Researcher: The surface this binder covers is mostly helical, with nonpolar side chains lying among charged ones. It belongs to a 3-beta hydroxysteroid dehydrogenase/isomerase domain-containing protein from Pentapetalae.

The target sequence, possibly one domain of that protein, is: MAPPAAPRTVCVMDASGGIGSTLVHTLLNRGYTVHAAIQNHGNLQYFDGKSLNKKKLRVFHADLFDYQSIMEALKGCDGLFYCFEPPSDQPSYDVRHRLTAKEFMADVEVRAAHNVLEACAQTETITKVVFTSSVTAVIWNEHRRDTLSDVDERNWSDINFCRKFKLWHALSKTLAEKAAWALAMDRGINMATINGGLLMGGPDLTITNPYLKGAAEMYEDGVFAIVDLRLMVDAHICVFEDISAYGRYLCFSHIISCNEDAVELAHTLLPTSESSLPQGLEAARVKQRISSKKLNKLMVGYDNEL

The starting minibinder, 77 residues long, is: MSEEERERKRRQRELWREIGSLENQLLEVVRQKEEREANGGDEEEDERLEREMQRLMSRLYAAIDELWDLAKIEIYA

In silico complex, binder last:
């Protein structure tokens, strides 16, 4: 039996949309004090007037390219949940987004990870960082179909392969995670990553989600992973709370492996009309070739504590 | 600390400095591309700026990759 959790202060950066807002709510319900770091144009309504425990919630406006704003959000925190997604709809945010968005996004994600982790290194109270990465930083290499073993947390997407096939999202996630690991190791930051599949159940899932670039190849490879929002949030907290957790954790609920899976996903992505009910591609059923065994073993103990 | 460990840490510091310099150079190239677009550009200069941006990005990616290679020794030890 694990001891009761002591009260702790954690930062969630960025605390809006996707995983961040649900993580803030869940952490508050678990008794944490939470610094919710929101980019200046973020969704503050997630935290307005609701039945949240506002005595334990502090909201910060943090620009990940303004180092001082990051330091202010982290002040007094014992841990950080890093779940940054670069904004694509802010014209004045790093004015270069419109000119080179696809290729330049890797630089944006690397700079954000670098700034935040450097700020963590300067924040003496930080004892652990949980970094949101992606399955797309794991699965893309030229030898992916030559091996007999499943893909797991030891695998890395290949930067040259991603550039060659214009997998810009995979490139960005891979480079950002590599930079984060390098900085964490160099600065002695205790970090683990959650490498999630396509996030289901969040407010931002659309057919234009950049994870979906290469969907046919992911399907054929048996690595088209999806993850529900609750599992993703639970995995982040489980990894944060477990003293034995280290390294990379692949996190997914389900692999898209047959026509029925693909049709169900398509309905989620295109829910607008009965006339848009797609037949599945007439694709053959595929074998799952990716493993989340490391995370599954860790989370057995977490379920008992809920 | 072994001599190999000291050399690894030295290279890591060098790579972090190079990454910072490359990021600054990329920002300047992008600023110049935006300025020329707003003011009507010289086509040959626009091509030069694009080539420089791609060269800088390639060097940045290689530096991050080398930095990871150095760090993974610590992860797998």
């Amino acid at each position: 039996m694990a001891p009761p959790a002591a009260p702790r202060t954690v930062c969630v950066m960025d605390a809006s949309g996707g995983i961040g807002s649900t993580l803030v709510h869940t952490l508050l319900n678990r008794g944490y004090t939470v610094h919710a770091a929101i980019q200046n144009h973020g969704n503050l309504q997630y935290f307005d007037g609701k039945s949240l425990n506002k005595k334990k919630l502090r909201v910060f406006h943090a620009d990940l390219f303004d180092y001082q704003s990051i330091m202010e959000a982290l002040k007094g925190c014992d841990g950080l949940f890093y779940c940054f997604e670069p904004p694509s709809d802010q014209p004045s945010y790093d004015v270069r987004h419109r000119l080179t968005a696809k290729e330049f996004m890797a630089d944006v994600e690397v700079r954000a990870a670098h700034n935040v982790l450097e700020a963590c290194a300067q924040t003496e109270t930080i004892t652990k960082v949980v970094f949101t990465s992606s399955v797309t930083a794991v699965i893309w290499n030229e030898h992916r179909r030559d091996t007999l073993s499943d893909v797991d947390e030891r695998n890395w997407s290949d930067i040259n392969f991603c550039r060659k096939f214009k997998l810009w999202h995979a490139l960005s996630k891979t480079l950002a995670e590599k930079a984060a690991w390098a900085l964490a190791m160099d600065r002695g930051i205790n970090m683990a990553t959650i490498n999630g599949g396509l996030l289901m159940g969040g407010p931002d899932l659309t057919i234009t989600n950049p994870y979906l670039k290469g969907a046919a190849e992911m399907y054929e490879d048996g690595v088209f992973a999806i993850v529900d929002l609750r599992l993703m949030v639970d995995a982040h907290i489980c990894v944060f709370e477990d003293i034995s957790a280290y390294g990379r954790y692949l996190c997914f609920s389900h692999i898209i492996s047959c026509n029925e899976d693909a049709v169900e996903l398509a309905h989620t992505l295109l829910p607008t009309s009965e006339s848009s009910l797609p037949q599945g591609l007439e694709a053959a059923r595929v074998k799952q070739r990716i493993s989340s065994k490391k995370l599954n073993k860790l989370m057995v103990g977490y379920d008992n504590e809920l | 600390m072994s001599e190999e460990e000291r050399e690894r840490k030295r290279r890591q510091r060098e790579l972090w400095r190079e990454i910072g310099s490359l990021e600054n150079q990329l920002l300047e190239v992008v600023r110049q591309k935006e300025e020329r677009e707003a003011n009507g550009g010289d086509e040959e200069e626009d091509e030069r700026l694009e080539r420089e941006m791609q060269r800088l990005m390639s060097r940045l990616y290689a530096a991050i990759d080398e930095l990871w290679d150095l760090a993974k020794i610590e992860i797998y030890a």

How should I read the comparisons?

Modeller: All structures and effects on binding are computed predictions, not measurements. Each round makes one substitution in the binder's parent sequence, meaning the best design so far, and is judged against that parent.

Researcher: The first round is E23K, in the binder's first helix. What happens?

Modeller: Binder E23 rests against target R111, close to the like charge of target D107. With lysine, predicted binding is greatly reduced. The binder can no longer be placed reliably, so there are no trustworthy new contacts to explain the loss.

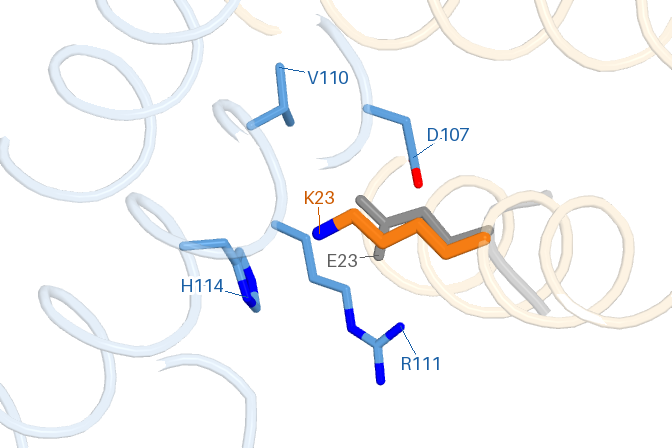
Binder substitution E23K, with the old side chain in gray, the new one in orange, and target D107, V110, R111 and H114 in blue. Each close-up shows one of several predicted models, with close polar atoms joined by dashes; the description keeps to bonds found in a majority of the models.

Researcher: What about I64F, in the second helix?

Modeller: Binder I64 sits against a nonpolar patch formed by target V110, L175 and A179. Phenylalanine is expected to reduce affinity sharply. No dependable bound arrangement emerges, but a reasonable inference is that the patch suits isoleucine's shape and cannot accommodate a rigid ring.

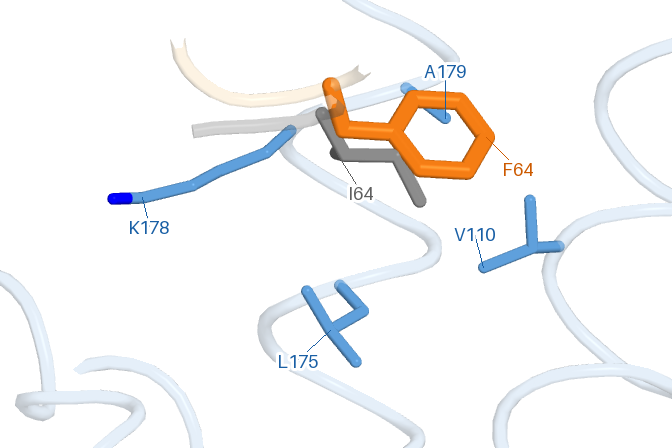
Binder substitution I64F beside target V110, L175, K178 and A179.

Researcher: How does E23R fare?

Modeller: The parent's E23 again lies against target R111 and near D107. Predicted binding is essentially unchanged, so glutamate stays. Arginine forms a salt bridge with D107 but also lies against the positive R111, perhaps trading one repulsion for another. Since arginine is tolerated, positive charge alone cannot explain the lysine result.

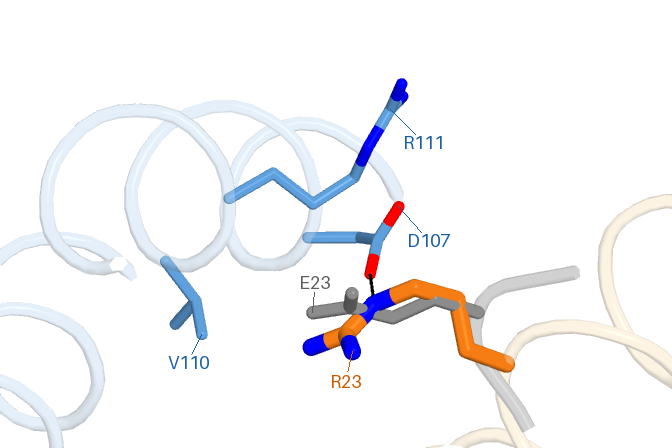
Binder substitution E23R with target D107, V110 and R111.

Researcher: And I64A?

Modeller: This shortens the isoleucine that touches target V110, L175 and A179 to a methyl side chain. A large reduction in predicted binding follows, and the binder's placement becomes uncertain. Alanine probably leaves a gap over the patch, which suggests that being nonpolar is not enough here.

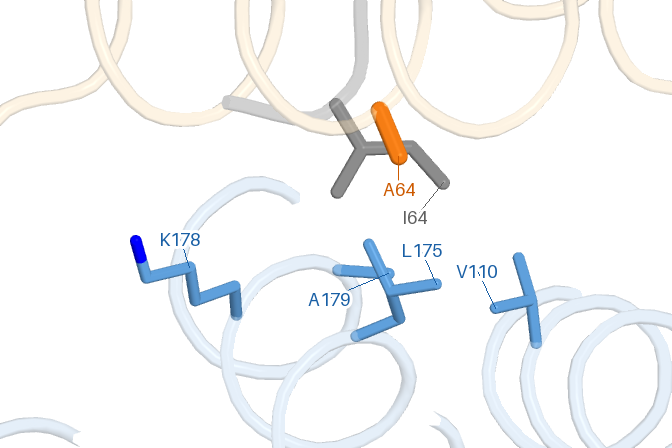
Target V110, L175, K178 and A179 around binder substitution I64A.

Researcher: What does E34L do?

Modeller: Binder E34, in the first helix, has no consistent contact with the target. Leucine leaves predicted binding about the same and is not carried forward. It reaches target V95 and R98, and binder V30 gains contact with target V95 and L99. Meanwhile, binder W16 loses target A182 and binder M53 loses target T100, so the gains and losses may cancel.

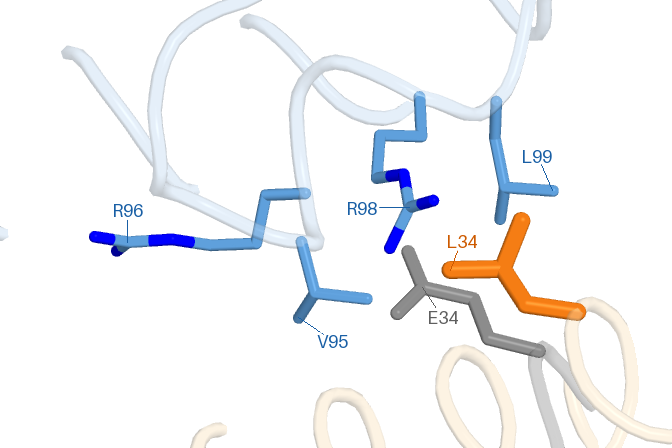
Binder substitution E34L near target V95, R96, R98 and L99.

Researcher: And E34I?

Modeller: Isoleucine replaces the same unengaged glutamate. Predicted binding is effectively unchanged, and the parent sequence stands. The new side chain touches target R98, binder L27 meets target R96, and binder V30 meets target L99, while binder M53 parts from target T100. Extra packing at this edge seems to count for little.

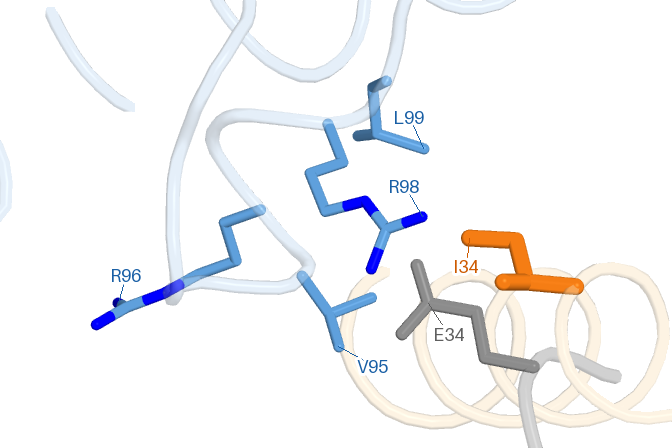
Binder substitution E34I alongside target V95, R96, R98 and L99.

Researcher: What comes of I64Q?

Modeller: Glutamine puts a polar amide where binder I64 meets target V110, L175 and A179. It is expected to reduce affinity greatly. There is no reliable complex to inspect, though burying an amide without hydrogen-bond partners is generally costly. With larger, smaller and polar replacements all disfavored, the site appears to need both isoleucine's shape and its nonpolar character.

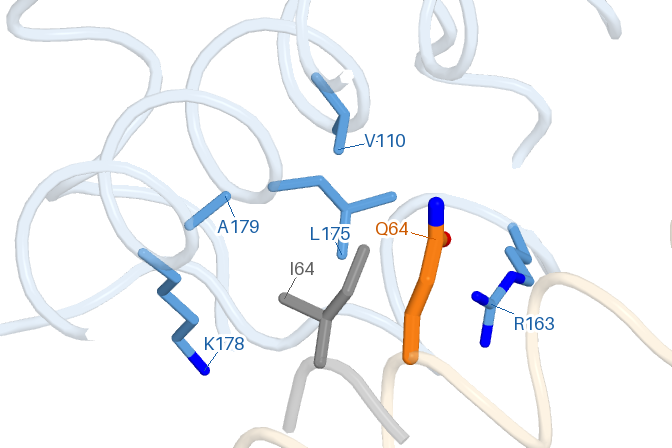
Binder substitution I64Q with target V110, R163, L175, K178 and A179.

Researcher: How about E34W?

Modeller: The parent's E34 has no stable partner on the target. With tryptophan, predicted binding stays level, so glutamate is retained. The ring finds no lasting contact either, which probably explains why its bulk adds nothing. Elsewhere, binder W16 picks up target A179, and binder D65 loses touch with target I159.

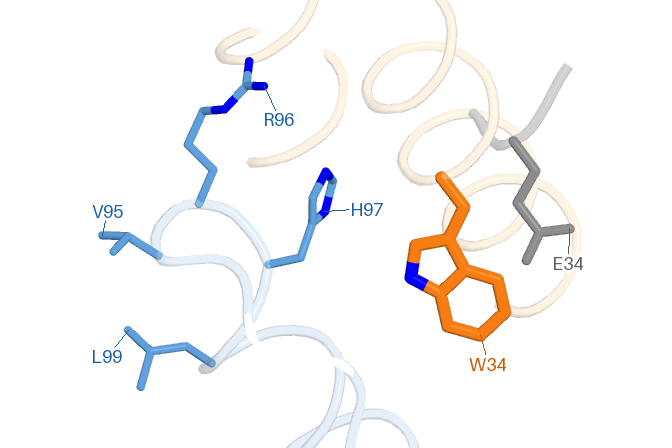
Target V95, R96, H97 and L99 near binder substitution E34W.

Researcher: What happens with A71W, in the second helix?

Modeller: Binder A71 lies against target A182 and M185. Predicted binding is improved, and A71W joins the parent sequence. Tryptophan keeps both partners and extends to target D186. In the binder's first helix, K9 now hydrogen-bonds to the backbone of target D186, and Q12 touches that residue too. Binder W16 exchanges target A182 and L183 for V110. The broad ring probably covers surface that alanine leaves open, and the shifts nearby may contribute.

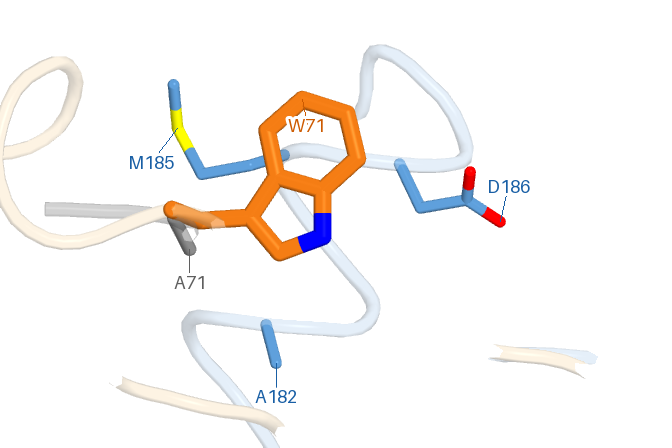
Binder substitution A71W beside target A182, M185 and D186.

Researcher: What does M57L do to that parent?

Modeller: Binder M57, also in the second helix, contacts target E103 and F104 in this parent. Leucine is expected to enhance affinity by a large margin, and it is carried forward with A71W. It touches the same residues, so the contacts do not explain the gain. One possibility is that the branched, less flexible leucine fits more snugly and gives up less freedom on binding.

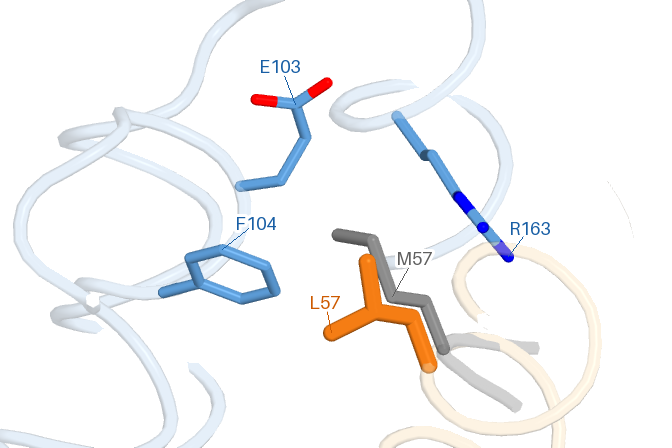
Binder substitution M57L with target E103, F104 and R163.

Researcher: And I75F?

Modeller: Near the end of the second helix, binder I75 leans on target W181 and M185. Phenylalanine improves predicted binding, so it enters the parent sequence as well. The ring retains those contacts and reaches target G247 and R248, and the residue makes a backbone hydrogen bond with target Y246. The likely benefit is that a longer, flat side chain links the target's helix to the neighboring loop and strand.

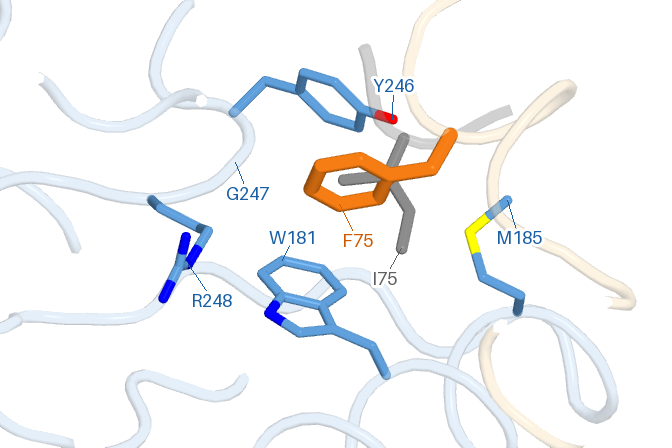
Binder substitution I75F among target W181, M185, Y246, G247 and R248.

Researcher: How does E23Q compare with the parent sequence?

Modeller: Binder E23 now touches target D107 and R111, forming a salt bridge with the arginine while sitting near the aspartate's like charge. Predicted binding is about unchanged by glutamine, which is not adopted. It touches both residues, with a hydrogen bond to D107 and a backbone hydrogen bond with R111. Binder Q54 gains a hydrogen bond to target E103, and binder Q12 loses its packing against target A182. Relief from repulsion may simply offset the lost salt bridge.

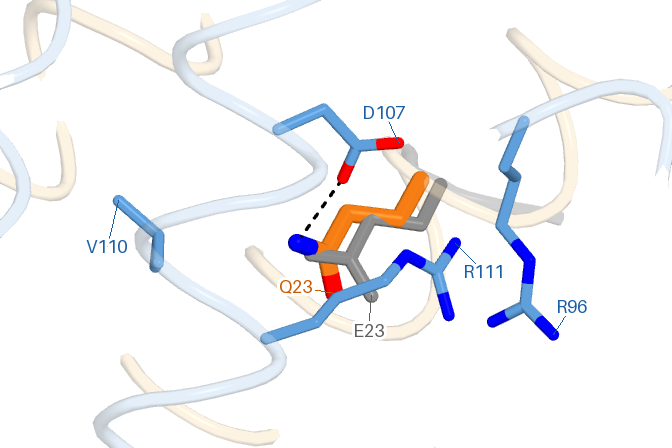
Target R96, D107, V110 and R111 around binder substitution E23Q.

Researcher: What about K9Y, early in the first helix?

Modeller: Binder K9 forms a salt bridge with target D186 and hydrogen-bonds to its backbone. Expected affinity holds about steady with tyrosine, so lysine remains. The ring rests against D186 in place of those polar links. Binder Q54 gains a hydrogen bond to target E103, while binder L27 loses target R96. The lysine's bonds may be worth little in competition with water, or the new contacts may compensate.

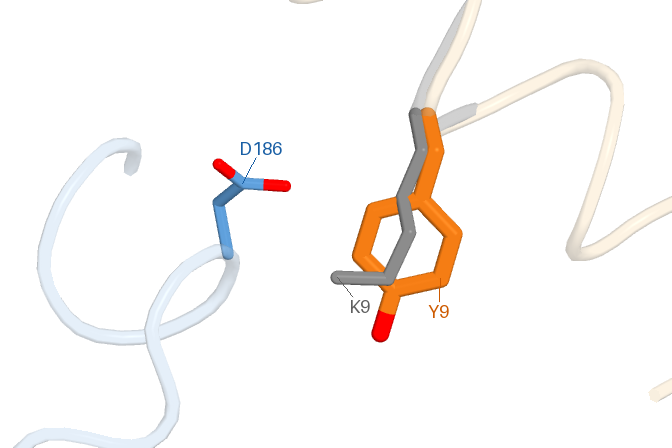
Binder substitution K9Y next to target D186.

Researcher: And E34H?

Modeller: In this parent, binder E34 only grazes target V95 and R98. Histidine makes no appreciable difference to predicted binding and is not kept. It holds no persistent contact, which fits the view that this position is peripheral.

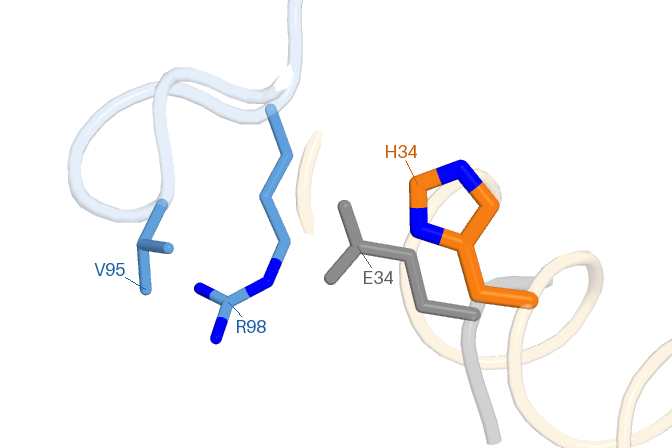
Binder substitution E34H with target V95 and R98.

Researcher: Which design ranks highest overall?

Modeller: The one carrying A71W, M57L and I75F. Its predicted binding is greatly improved over the start, and its interface is modelled with confidence.

Its sequence is: MSEEERERKRRQRELWREIGSLENQLLEVVRQKEEREANGGDEEEDERLEREMQRLLSRLYAAIDELWDLWKIEFYA

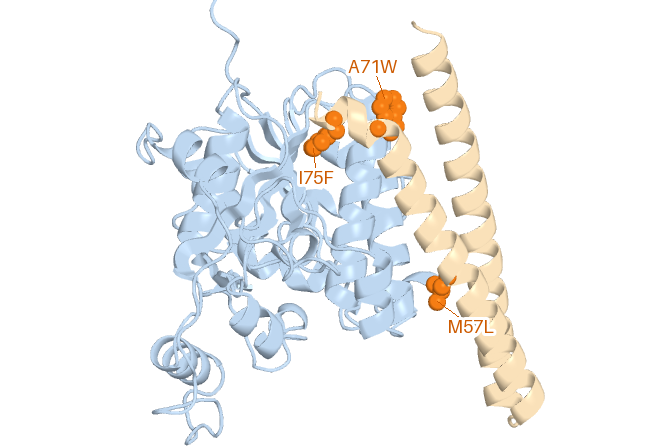
The whole final complex, with the target in pale blue, the binder in pale orange, and the side chains from M57L, A71W and I75F as orange spheres.

Researcher: So what does this target want from a binder?

Modeller: The predictions favor well-fitted nonpolar side chains along the binder's second helix. That means leucine at 57 against target E103 and F104, and isoleucine at 64 against target V110, L175 and A179. Farther along, they favor aromatic rings: tryptophan at 71 over target A182, M185 and D186, and phenylalanine at 75 reaching from target W181 and M185 to G247 and R248.

Other modelled contacts surround these, though no substitution tests their importance. Binder W16 meets target V110, H114 and A179, binder Y61 meets target R163, L171 and L175, and binder W68 meets target W156, K178 and W181. Binder D65 adds a salt bridge with target K178.

The tested positions in the binder's first helix are more permissive. Lysine and tyrosine rank alike at 9, as do glutamate, glutamine and arginine at 23, and nothing tried at 34 improves predicted binding, even when it adds contacts. What the predictions advise against is lysine at 23, and replacing the isoleucine at 64 with something bulkier, smaller or polar.